The target was a carrier domain-containing protein from an unclassified Paenibacillus, and the binder was an antibody Fv made of a heavy-chain and a light-chain variable domain.

Target sequence: MTRDYIYEAIVQMITGHMNLPIAPETIAEELPLGDAGLALDSIQIIELAARIESQLGVKLSDSELLDIGGYTLGELLDTLQRRSEAV

Starting design: VH: EVQLLESGGGVVQPGGSLRLSCAASGFTYSIPRMNWVRQAPGRGLEWVSAIWGTFGRTYYADSVKGRFTISRDNSKNTLYLQMNSLRAEDTAVYYCAKYKDRDGGRYTANGIAYWGQGTLVTVSS VL: DIVMTQSPLSLPVTPGEPASISCRSSQSLLLARGNTFLDWYLQKPGQSPQLLIYLVSKRASGVPDRFSGSGSGTDFTLKISRVEAEDVGVYYCMQGLQKPYTFGQGTRLEIK

Folding the sequences together gives this model.
């Protein structure tokens, strides 16, 4: 999967399915997923992870789920891109 | 260099239809996020519609919902605005507009950096 | 919808003097604890709008440093340290936080 495809899928999940009331143009790679950025709570992080698995076919590990609230969007994209290109 | 060029404006009767086009060029990456913004004569700017991303999610101002349809043809790098059931208040210069959405290959949050020259739509009896 | 209110609506200025334009939003434009989505645009006579300032205070490419933006939350200011003849036009603030994007009414800057 390309980085562009992953980025647009994630933004569509956040602004579409999860219905955050923000313009998708606000969602930049430096933006943290947690309190300093998108302010996703633990329930929303779990929902995002489930949608990533369903739509992109990438299952996040338990340790990744614990860490994801501290990621920027760019770090999440890097992780998903690497997992989709696995050895 | 990035260029946006609108076409398809003209004079039309109330209740008529027009299709606007915006030819886009000069991008080194995909054209994911496009907007229409209009300006009635002697008036300010009003956002009209947007199409966002490769999946093509669309957005409309309440004033045009159900009458206007935004679309694009990625093979031609062209954005469209189908305007039906036109009213006098739709008279405006229509701008194609685009956010700068990448810097150094990464997505950034910027303003609307690219604007076309506009195309005039006049709705009159 | 987020309402954007500019003042003044008309601003006559002597060349070489400073100018200041205010913009107020009906809601905070801050996304959580991150960016604040307030832009400024200039429309010169007979031209399309052009981006001047984004994210409150960041100058767009090619914009002279005599233009500066400031503010937070709901109150924003565009300043021109020394007005030049080429600065004539209508200035718009815009919120980019949520759709529908909304613009202020515009401030017409004119040379006395």
């Amino acid at each position: 999967m390309t980085r562009d495809y992953i980025y647009e899928a994630i933004v569509q999940m956040i602004t579409g399915h999860m219905n955050l009331p923000i313009a998708p143009e606000t969602i930049a790679e430096e933006l943290p997923l947690g309190d300093a950025g998108l302010a996703l709570d633990s329930i929303q992080i779990i929902e995002l992870a489930a949608r990533i698995e369903s739509q992109l076919g990438v299952k996040l590990s338990d340790s990744e789920l614990l860490d994801i609230g501290g990621y920027t969007l760019g770090e999440l994209l890097d992780t998903l891109q690497r997992r989709s290109e696995a050895v | 260099e990035v260029q946006l060029l609108e076409s398809g404006g003209g004079v039309v009767q109330p209740g008529g239809s027009l299709r606007l086009s915006c030819a886009a060029s000069g991008f080194t990456y995909s054209i994911p996020r496009m907007n229409w913004v209009r300006q009635a004569p002697g008036r300010g700017l009003e956002w009209v519609s947007a199409i966002w991303g490769t999946f093509g999610r669309t957005y409309y101002a309440d004033s045009v919902k159900g009458r206007f349809t935004i679309s694009r043809d990625n093979s031609k790098n062209t954005l469209y605005l189908q305007m039906n059931s036109l009213r006098a208040e739709d008279t405006a210069v229509y701008y194609c507009a685009k956010y700068k959405d990448r810097d150094g290959g990464r997505y950034t949050a910027n303003g609307i950096a690219y604007w076309g020259q506009g195309t005039l739509v006049t709705v009159s009896s | 919808d987020i309402v954007m209110t500019q003042s003044p609506l008309s601003l006559p200025v002597t060349p070489g003097e400073p100018a200041s334009i205010s913009c107020r939003s009906s809601q905070s434009l801050l996304l959580a604890r991150g960016n604040t989505f307030l832009d400024w645009y200039l429309q010169k006579p007979g031209q399309s709008p052009q981006l001047l300032i984004y994210l409150v205070s960041k100058r767009a490419s090619g914009v002279p440093d005599r233009f500066s933006g400031s503010g937070s939350g709901t109150d924003f200011t565009l300043k021109i340290s020394r007005v030049e003849a080429e600065d004539v036009g209508v200035y718009y603030c815009m919120q980019g936080l949520q759709k529908p994007y909304t613009f202020g009414q515009g401030t017409r800057l004119e040379i006395k």

Residues are numbered sequentially along each chain, without an antibody numbering scheme. All structures and outcomes described here reflect how a computer model saw the interface, and none was measured in an experiment.

The site had two adjoining parts. One was a helix near the target's N-terminus, which presented R3, D4, Y7, E8, V11 and Q12. The other was a stretch of loops and a short helix running from target P21 to L38, where the acidic E25, E29 and E30 lay among nonpolar residues such as I22, A23, P24 and L31. In the starting design, the heavy-chain complementarity-determining regions (CDRs) covered the first helix and reached across to target P24, E25 and E29, while the light-chain CDRs lay along the second stretch. Each candidate carried one mutation and was compared with the template, meaning the best design up to that point.

## Candidate 1: light-chain K99A

The light-chain mutation K99A, in CDR-L3, was predicted to be very harmful. In the template, the lysine formed a salt bridge with target E25. With alanine in its place, the Fv could no longer be positioned on the target with confidence. A methyl group can neither reach far nor donate a hydrogen bond, so the likely cause was the loss of a side chain able to engage the glutamate. The starting design remained the template.

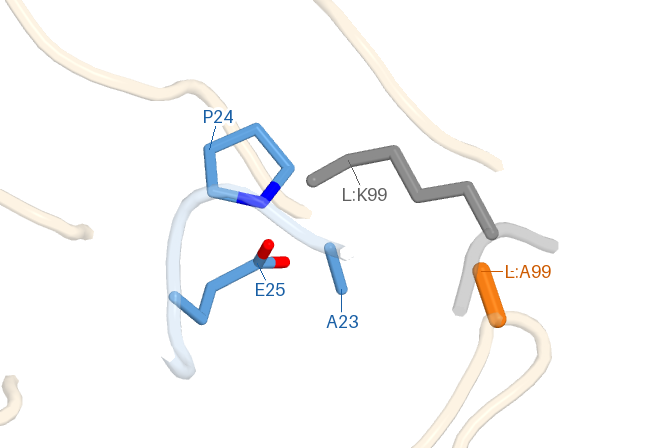
Light-chain K99A is shown with the old side chain in gray, the new one in orange, and target A23, P24 and E25 in blue. Only one of the repeated predictions is pictured each time, with dashes for its possible hydrogen bonds; a bond that most other predictions lack is treated as absent in the text.

## Candidate 2: heavy-chain S30R

In CDR-H1, heavy-chain S30R was predicted to be harmless, leaving the design about where it stood. The serine had made no consistent contact with the target, whereas the longer arginine formed a salt bridge with target D4. That aspartate was already paired with heavy-chain R102 and hydrogen-bonded to heavy-chain Y107. A further partner may have added too little to repay the cost of ordering and partly desolvating a flexible side chain. The mutation was not carried forward.

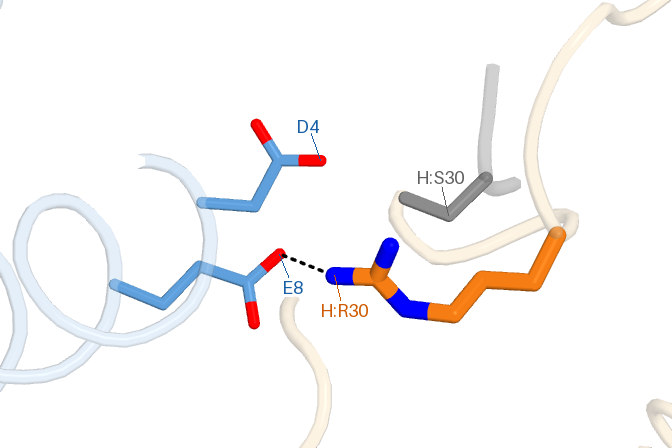
Heavy-chain S30R is shown with target D4 and E8.

## Candidate 3: light-chain L31D

Light-chain L31D, in CDR-L1, was predicted to do severe harm. The template's leucine rested against target I22 and target L31, forming a small hydrophobic cluster, and the aspartate variant yielded no reliable model of the complex. Aspartate is shorter than leucine and strongly prefers water. It probably gave up the nonpolar packing while bringing a charge to a surface that could not compensate for it. The leucine was retained.

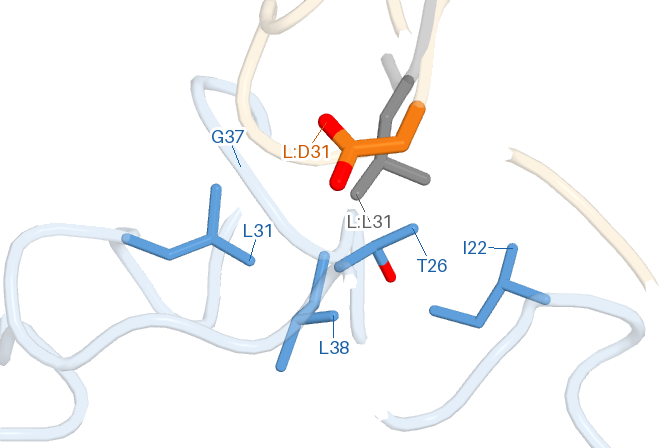
Light-chain L31D is laid onto the template's pose, with target I22, T26, L31, G37 and L38.

## Candidate 4: heavy-chain G53K

The prediction for heavy-chain G53K, in CDR-H2, was strongly harmful. The glycine only grazed target E8, and although a lysine might in principle have paired with that acid, the variant had no dependable binding geometry. The position lay between heavy-chain W52 and T54, both of which contacted target E8. A long side chain may have crowded these neighbors, or the loop may have needed a backbone shape that glycine adopts most easily. The template was unchanged.

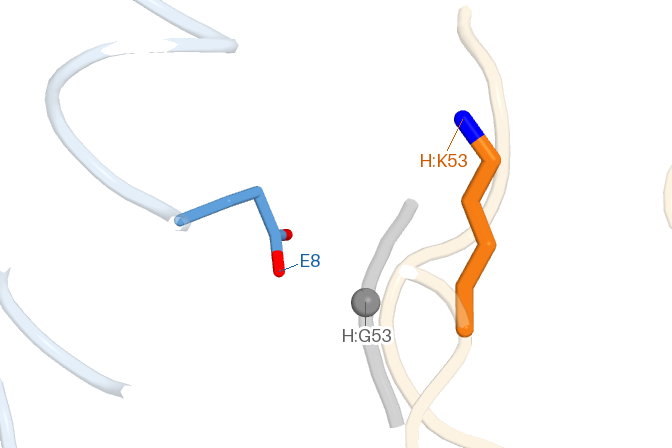
Heavy-chain G53K is shown beside target E8.

## Candidate 5: light-chain L31S

Light-chain L31S was predicted to be very harmful. Where the CDR-L1 leucine had packed against target I22 and L31, serine left the placement of the whole Fv uncertain. Because serine is neutral, the charge introduced in candidate 3 could not account for both results. The simpler inference was that each mutation removed a nonpolar side chain large enough to cover this patch. Leucine again stayed.

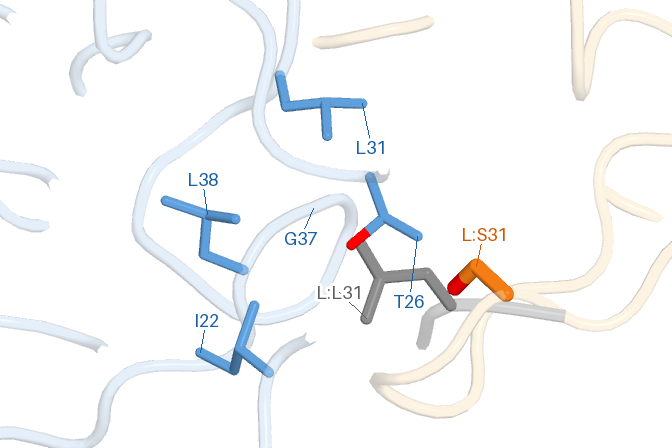
Light-chain L31S is shown among target I22, T26, L31, G37 and L38.

## Candidate 6: light-chain K99Y

Light-chain K99Y, in CDR-L3, was predicted to be very helpful. The lysine's salt bridge with target E25 gave way to a hydrogen bond with the same residue, and the tyrosine also packed against target A23 and P24. Elsewhere, heavy-chain I31 gained contact with target Y7, and light-chain L31 and A32 with target L38, while heavy-chain R57 lost its hydrogen bond to the backbone of target T15.

Together with candidate 1, this suggested that the position needed to reach target E25 but did not need a positive charge. Tyrosine appeared to suit the mixed surface by offering a hydroxyl for the acid and a ring for the adjacent alanine and proline. This candidate became the template.

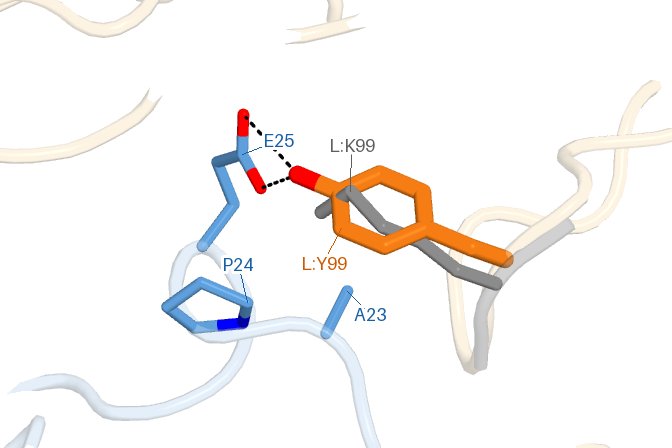
Light-chain K99Y is shown with target A23, P24 and E25.

## Candidate 7: heavy-chain G105R

Made on the new template, heavy-chain G105R in CDR-H3 was predicted to be harmful. The glycine had lain at the fringe of target R3 and E29. Arginine packed against E29 but also brought its positive charge close to R3, as the neighboring heavy-chain R106 already did in the starting design. Heavy-chain T54 lost its packing on target E8, and light-chain L31 and A32 shifted from target L38 to target L31 and G37, respectively. Repulsion, perhaps with a loss of loop flexibility, plausibly outweighed the added contact, and the mutation was dropped.

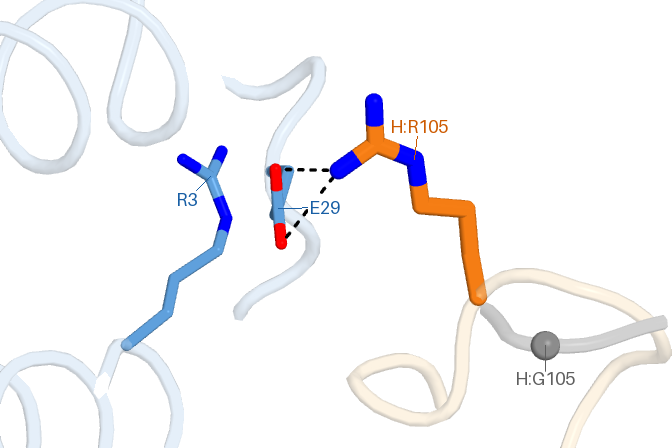
Heavy-chain G105R is shown with target R3 and E29, with the template laid onto the candidate's pose.

## Candidate 8: light-chain L97S

A large harmful effect was predicted for light-chain L97S, in CDR-L3. In the template, the leucine side chain lay against target I22 while its backbone formed a hydrogen bond with the backbone of target A23. No trustworthy arrangement of the complex emerged with serine. Serine has the same backbone groups, so the result pointed to the side chain, which may have both covered the isoleucine and steadied the loop. The template kept its leucine.

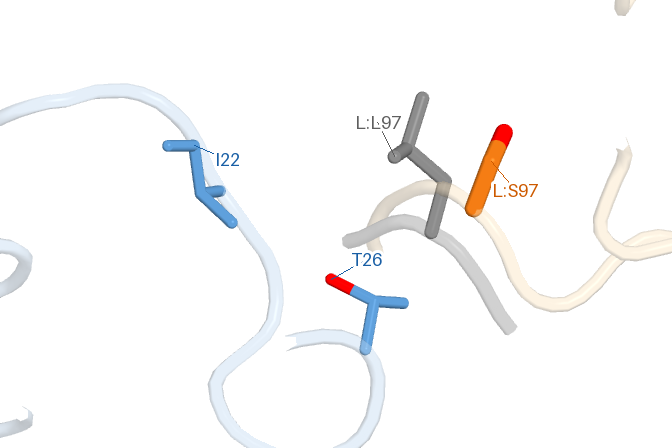
Light-chain L97S is shown near target I22 and T26.

## Candidate 9: light-chain G96S

Light-chain G96S, one position earlier in CDR-L3, was predicted to be harmful. Glycine and serine alike made only glancing contact with target A23 and T26, so the contacts did not explain the difference. A backbone preference for glycine was one possibility. The mutation was set aside.

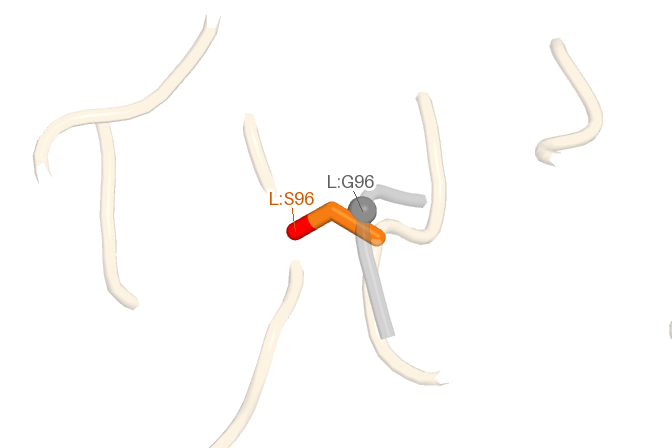
Light-chain G96S is shown with no target residue close enough to be drawn.

## Candidate 10: light-chain L97I

The mutation L97I in the light chain was predicted to be very harmful. Isoleucine preserved the backbone hydrogen bond with target A23 but no longer packed against target I22. CDR-L1 also suffered, as light-chain L31 and A32 lost contact with target L38 and light-chain R33 lost its packing on target D35.

Leucine and isoleucine have the same size and similar hydrophobicity, but isoleucine branches closer to the backbone. Read alongside candidate 8, the result suggested that the shape of leucine mattered and that nonpolar character alone was insufficient. The template stood.

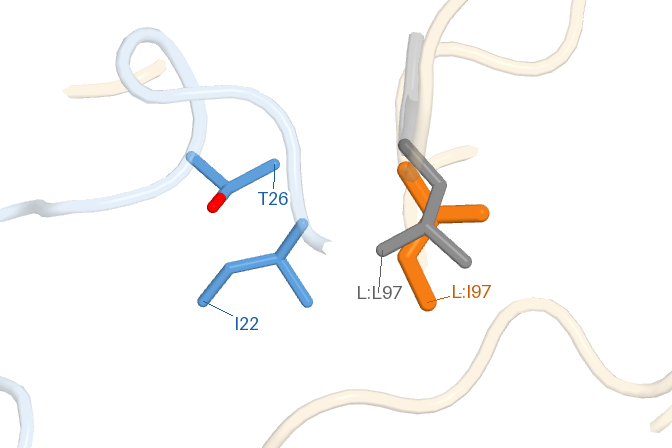
Light-chain L97I is shown near target I22 and T26.

## Candidate 11: light-chain R33K

In CDR-L1, light-chain R33K was predicted to be harmful. The arginine had packed against target D35 and hydrogen-bonded to its backbone, while its own backbone bonded to that of target G37. Lysine merely rested on target A36.

The heavy chain gained a salt bridge from its own R33 to target E8, along with hydrogen bonds from its N35 to target E25 and from its Y107 to the backbone of target D4. However, heavy-chain I31 and T54 lost their packing on target Y7 and E8, respectively. Conserving the charge was evidently not enough, perhaps because the broad guanidinium group of arginine offers hydrogen-bonding geometry that lysine cannot reproduce. Arginine was retained.

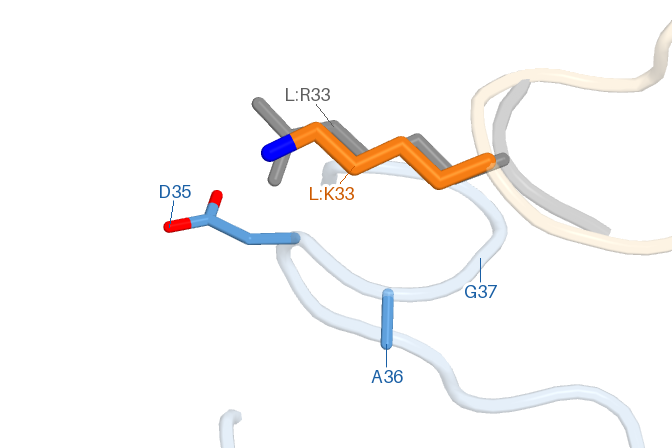
Light-chain R33K is shown with target D35, A36 and G37.

## Candidate 12: light-chain N35Y

Light-chain N35Y, also in CDR-L1, was predicted to be helpful. The asparagine had scarcely reached target E30, whereas tyrosine packed against target A28 and L31. Nearby contacts rearranged: light-chain A32 gained packing on target G37, light-chain L31 and A32 lost it on target L38, and light-chain R33 lost it on target D35. The benefit probably came from an aromatic ring covering nonpolar surface that the short amide had left unused. This candidate, carrying light-chain N35Y/K99Y, became the template.

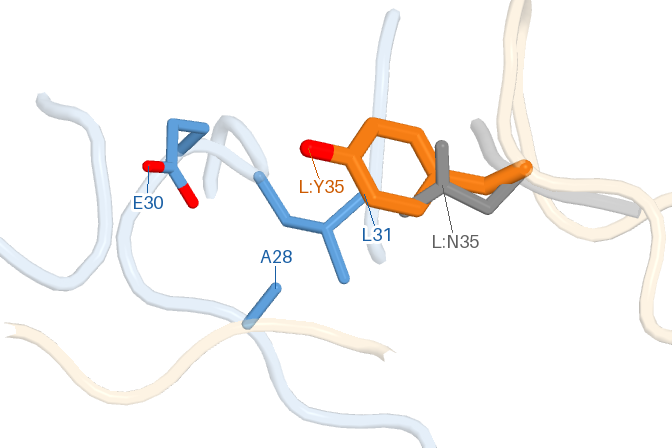
Light-chain N35Y is shown with target A28, E30 and L31.

## Candidate 13: heavy-chain R57I

Heavy-chain R57I, in CDR-H2, was predicted to be harmless but of no clear benefit. In this template the arginine only skirted target Q12, T15 and G16. Isoleucine packed against Q12, but heavy-chain Y29 lost contact with target D4 and heavy-chain Y59 with target P24. The gain and the losses may have roughly cancelled, and the mutation was not adopted.

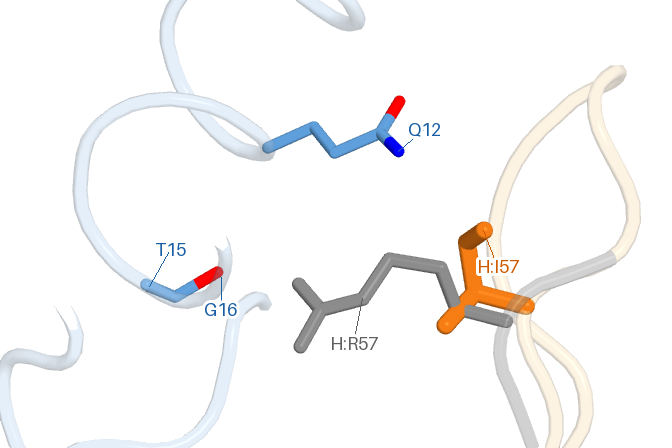
Heavy-chain R57I is shown beside target Q12, T15 and G16.

## Candidate 14: light-chain R33F

For light-chain R33F, the predicted effect was harmful. By this stage the CDR-L1 arginine only brushed target A36, and phenylalanine did the same. Light-chain L31 regained contact with target L38, while heavy-chain T54 lost its packing on target E8, as it had with lysine in candidate 11. These small changes did not clearly explain the outcome, although neither a charged nor an aromatic replacement had matched arginine. The template was kept.

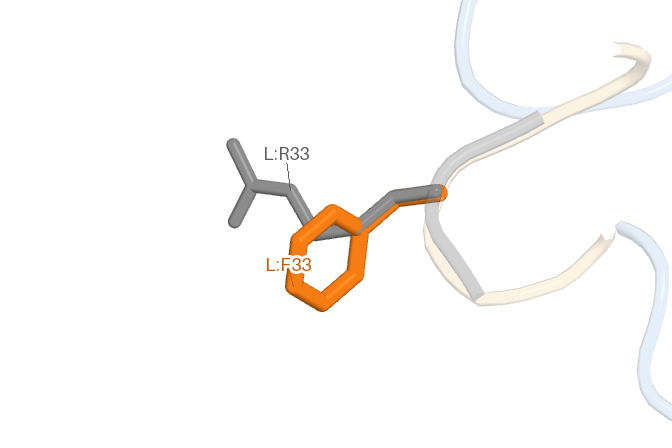
Light-chain R33F is shown with no target residue near enough to be drawn.

## Candidate 15: heavy-chain I31L

Heavy-chain I31L, in CDR-H1, was predicted to be harmful. The isoleucine had packed against target Y7 and E8, but leucine made no stable contact, and the nearby heavy-chain Y29 lost its packing on target D4. This was the reverse of the exchange in candidate 10, and it suggested the same principle: the position of a branch can decide whether a side chain fits a surface. Isoleucine was retained.

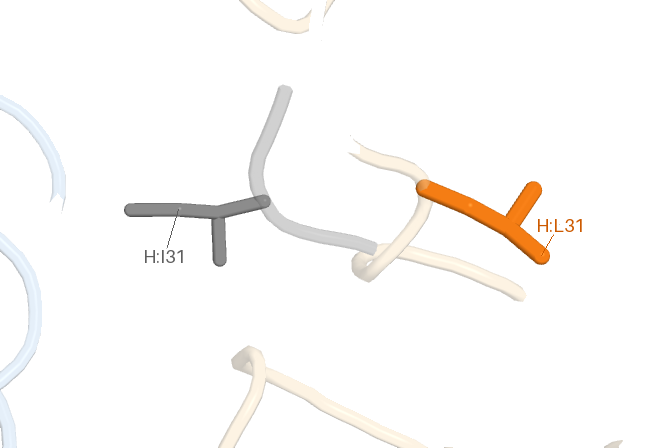
Heavy-chain I31L is shown with the template laid onto the candidate's pose and no target residue close enough to be drawn.

## The resulting design

The best design overall was candidate 12, which carried light-chain N35Y/K99Y and an unchanged heavy chain. It was predicted to be far better than the starting design, and its interface was modelled with confidence.

Final design: VH: EVQLLESGGGVVQPGGSLRLSCAASGFTYSIPRMNWVRQAPGRGLEWVSAIWGTFGRTYYADSVKGRFTISRDNSKNTLYLQMNSLRAEDTAVYYCAKYKDRDGGRYTANGIAYWGQGTLVTVSS VL: DIVMTQSPLSLPVTPGEPASISCRSSQSLLLARGYTFLDWYLQKPGQSPQLLIYLVSKRASGVPDRFSGSGSGTDFTLKISRVEAEDVGVYYCMQGLQYPYTFGQGTRLEIK

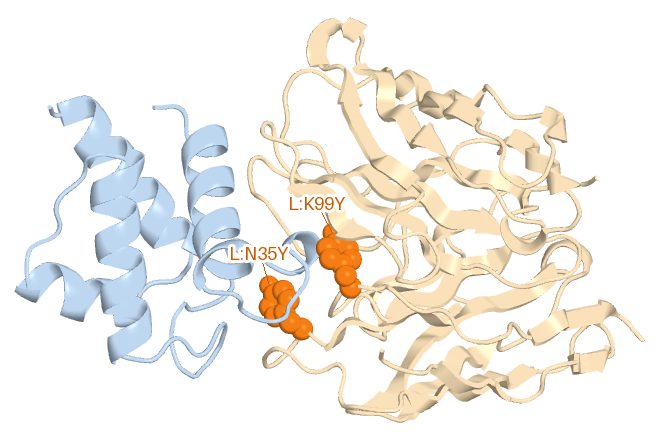
The whole final complex is shown with the target in pale blue, the binder in pale orange, and the side chains of light-chain N35Y/K99Y as orange spheres.

## What the predictions favored

On the target's first helix, the predictions favored close packing by heavy-chain I31 and W52, supported by hydrogen bonds from heavy-chain T54 to target E8 and by polar contacts from heavy-chain R102 and Y107 to target D4. Heavy-chain R106 and Y107 also held target E29. Of these binder positions only I31 was varied, so the importance of the others was inferred from contacts alone.

Across the target's second stretch, the predictions favored large side chains with substantial nonpolar surface. Tyrosine did best at light-chain 99, where it covered target A23 and P24 while bonding to E25, and at light-chain 35, where it covered target A28 and L31. Leucine was preferred at light-chain 31 and 97, near target I22, and arginine at light-chain 33.

The predictions argued against small or polar replacements for those leucines, against truncating light-chain 99, and against the side chains tried in place of glycine at heavy-chain 53 and 105 and light-chain 96. Extra positive charge brought no benefit despite the acidic site, and it appeared unfavorable beside target R3. Even exchanges between leucine and isoleucine were costly, so the modelled interface favored side chains matched to the local shape of the target as well as to its chemistry.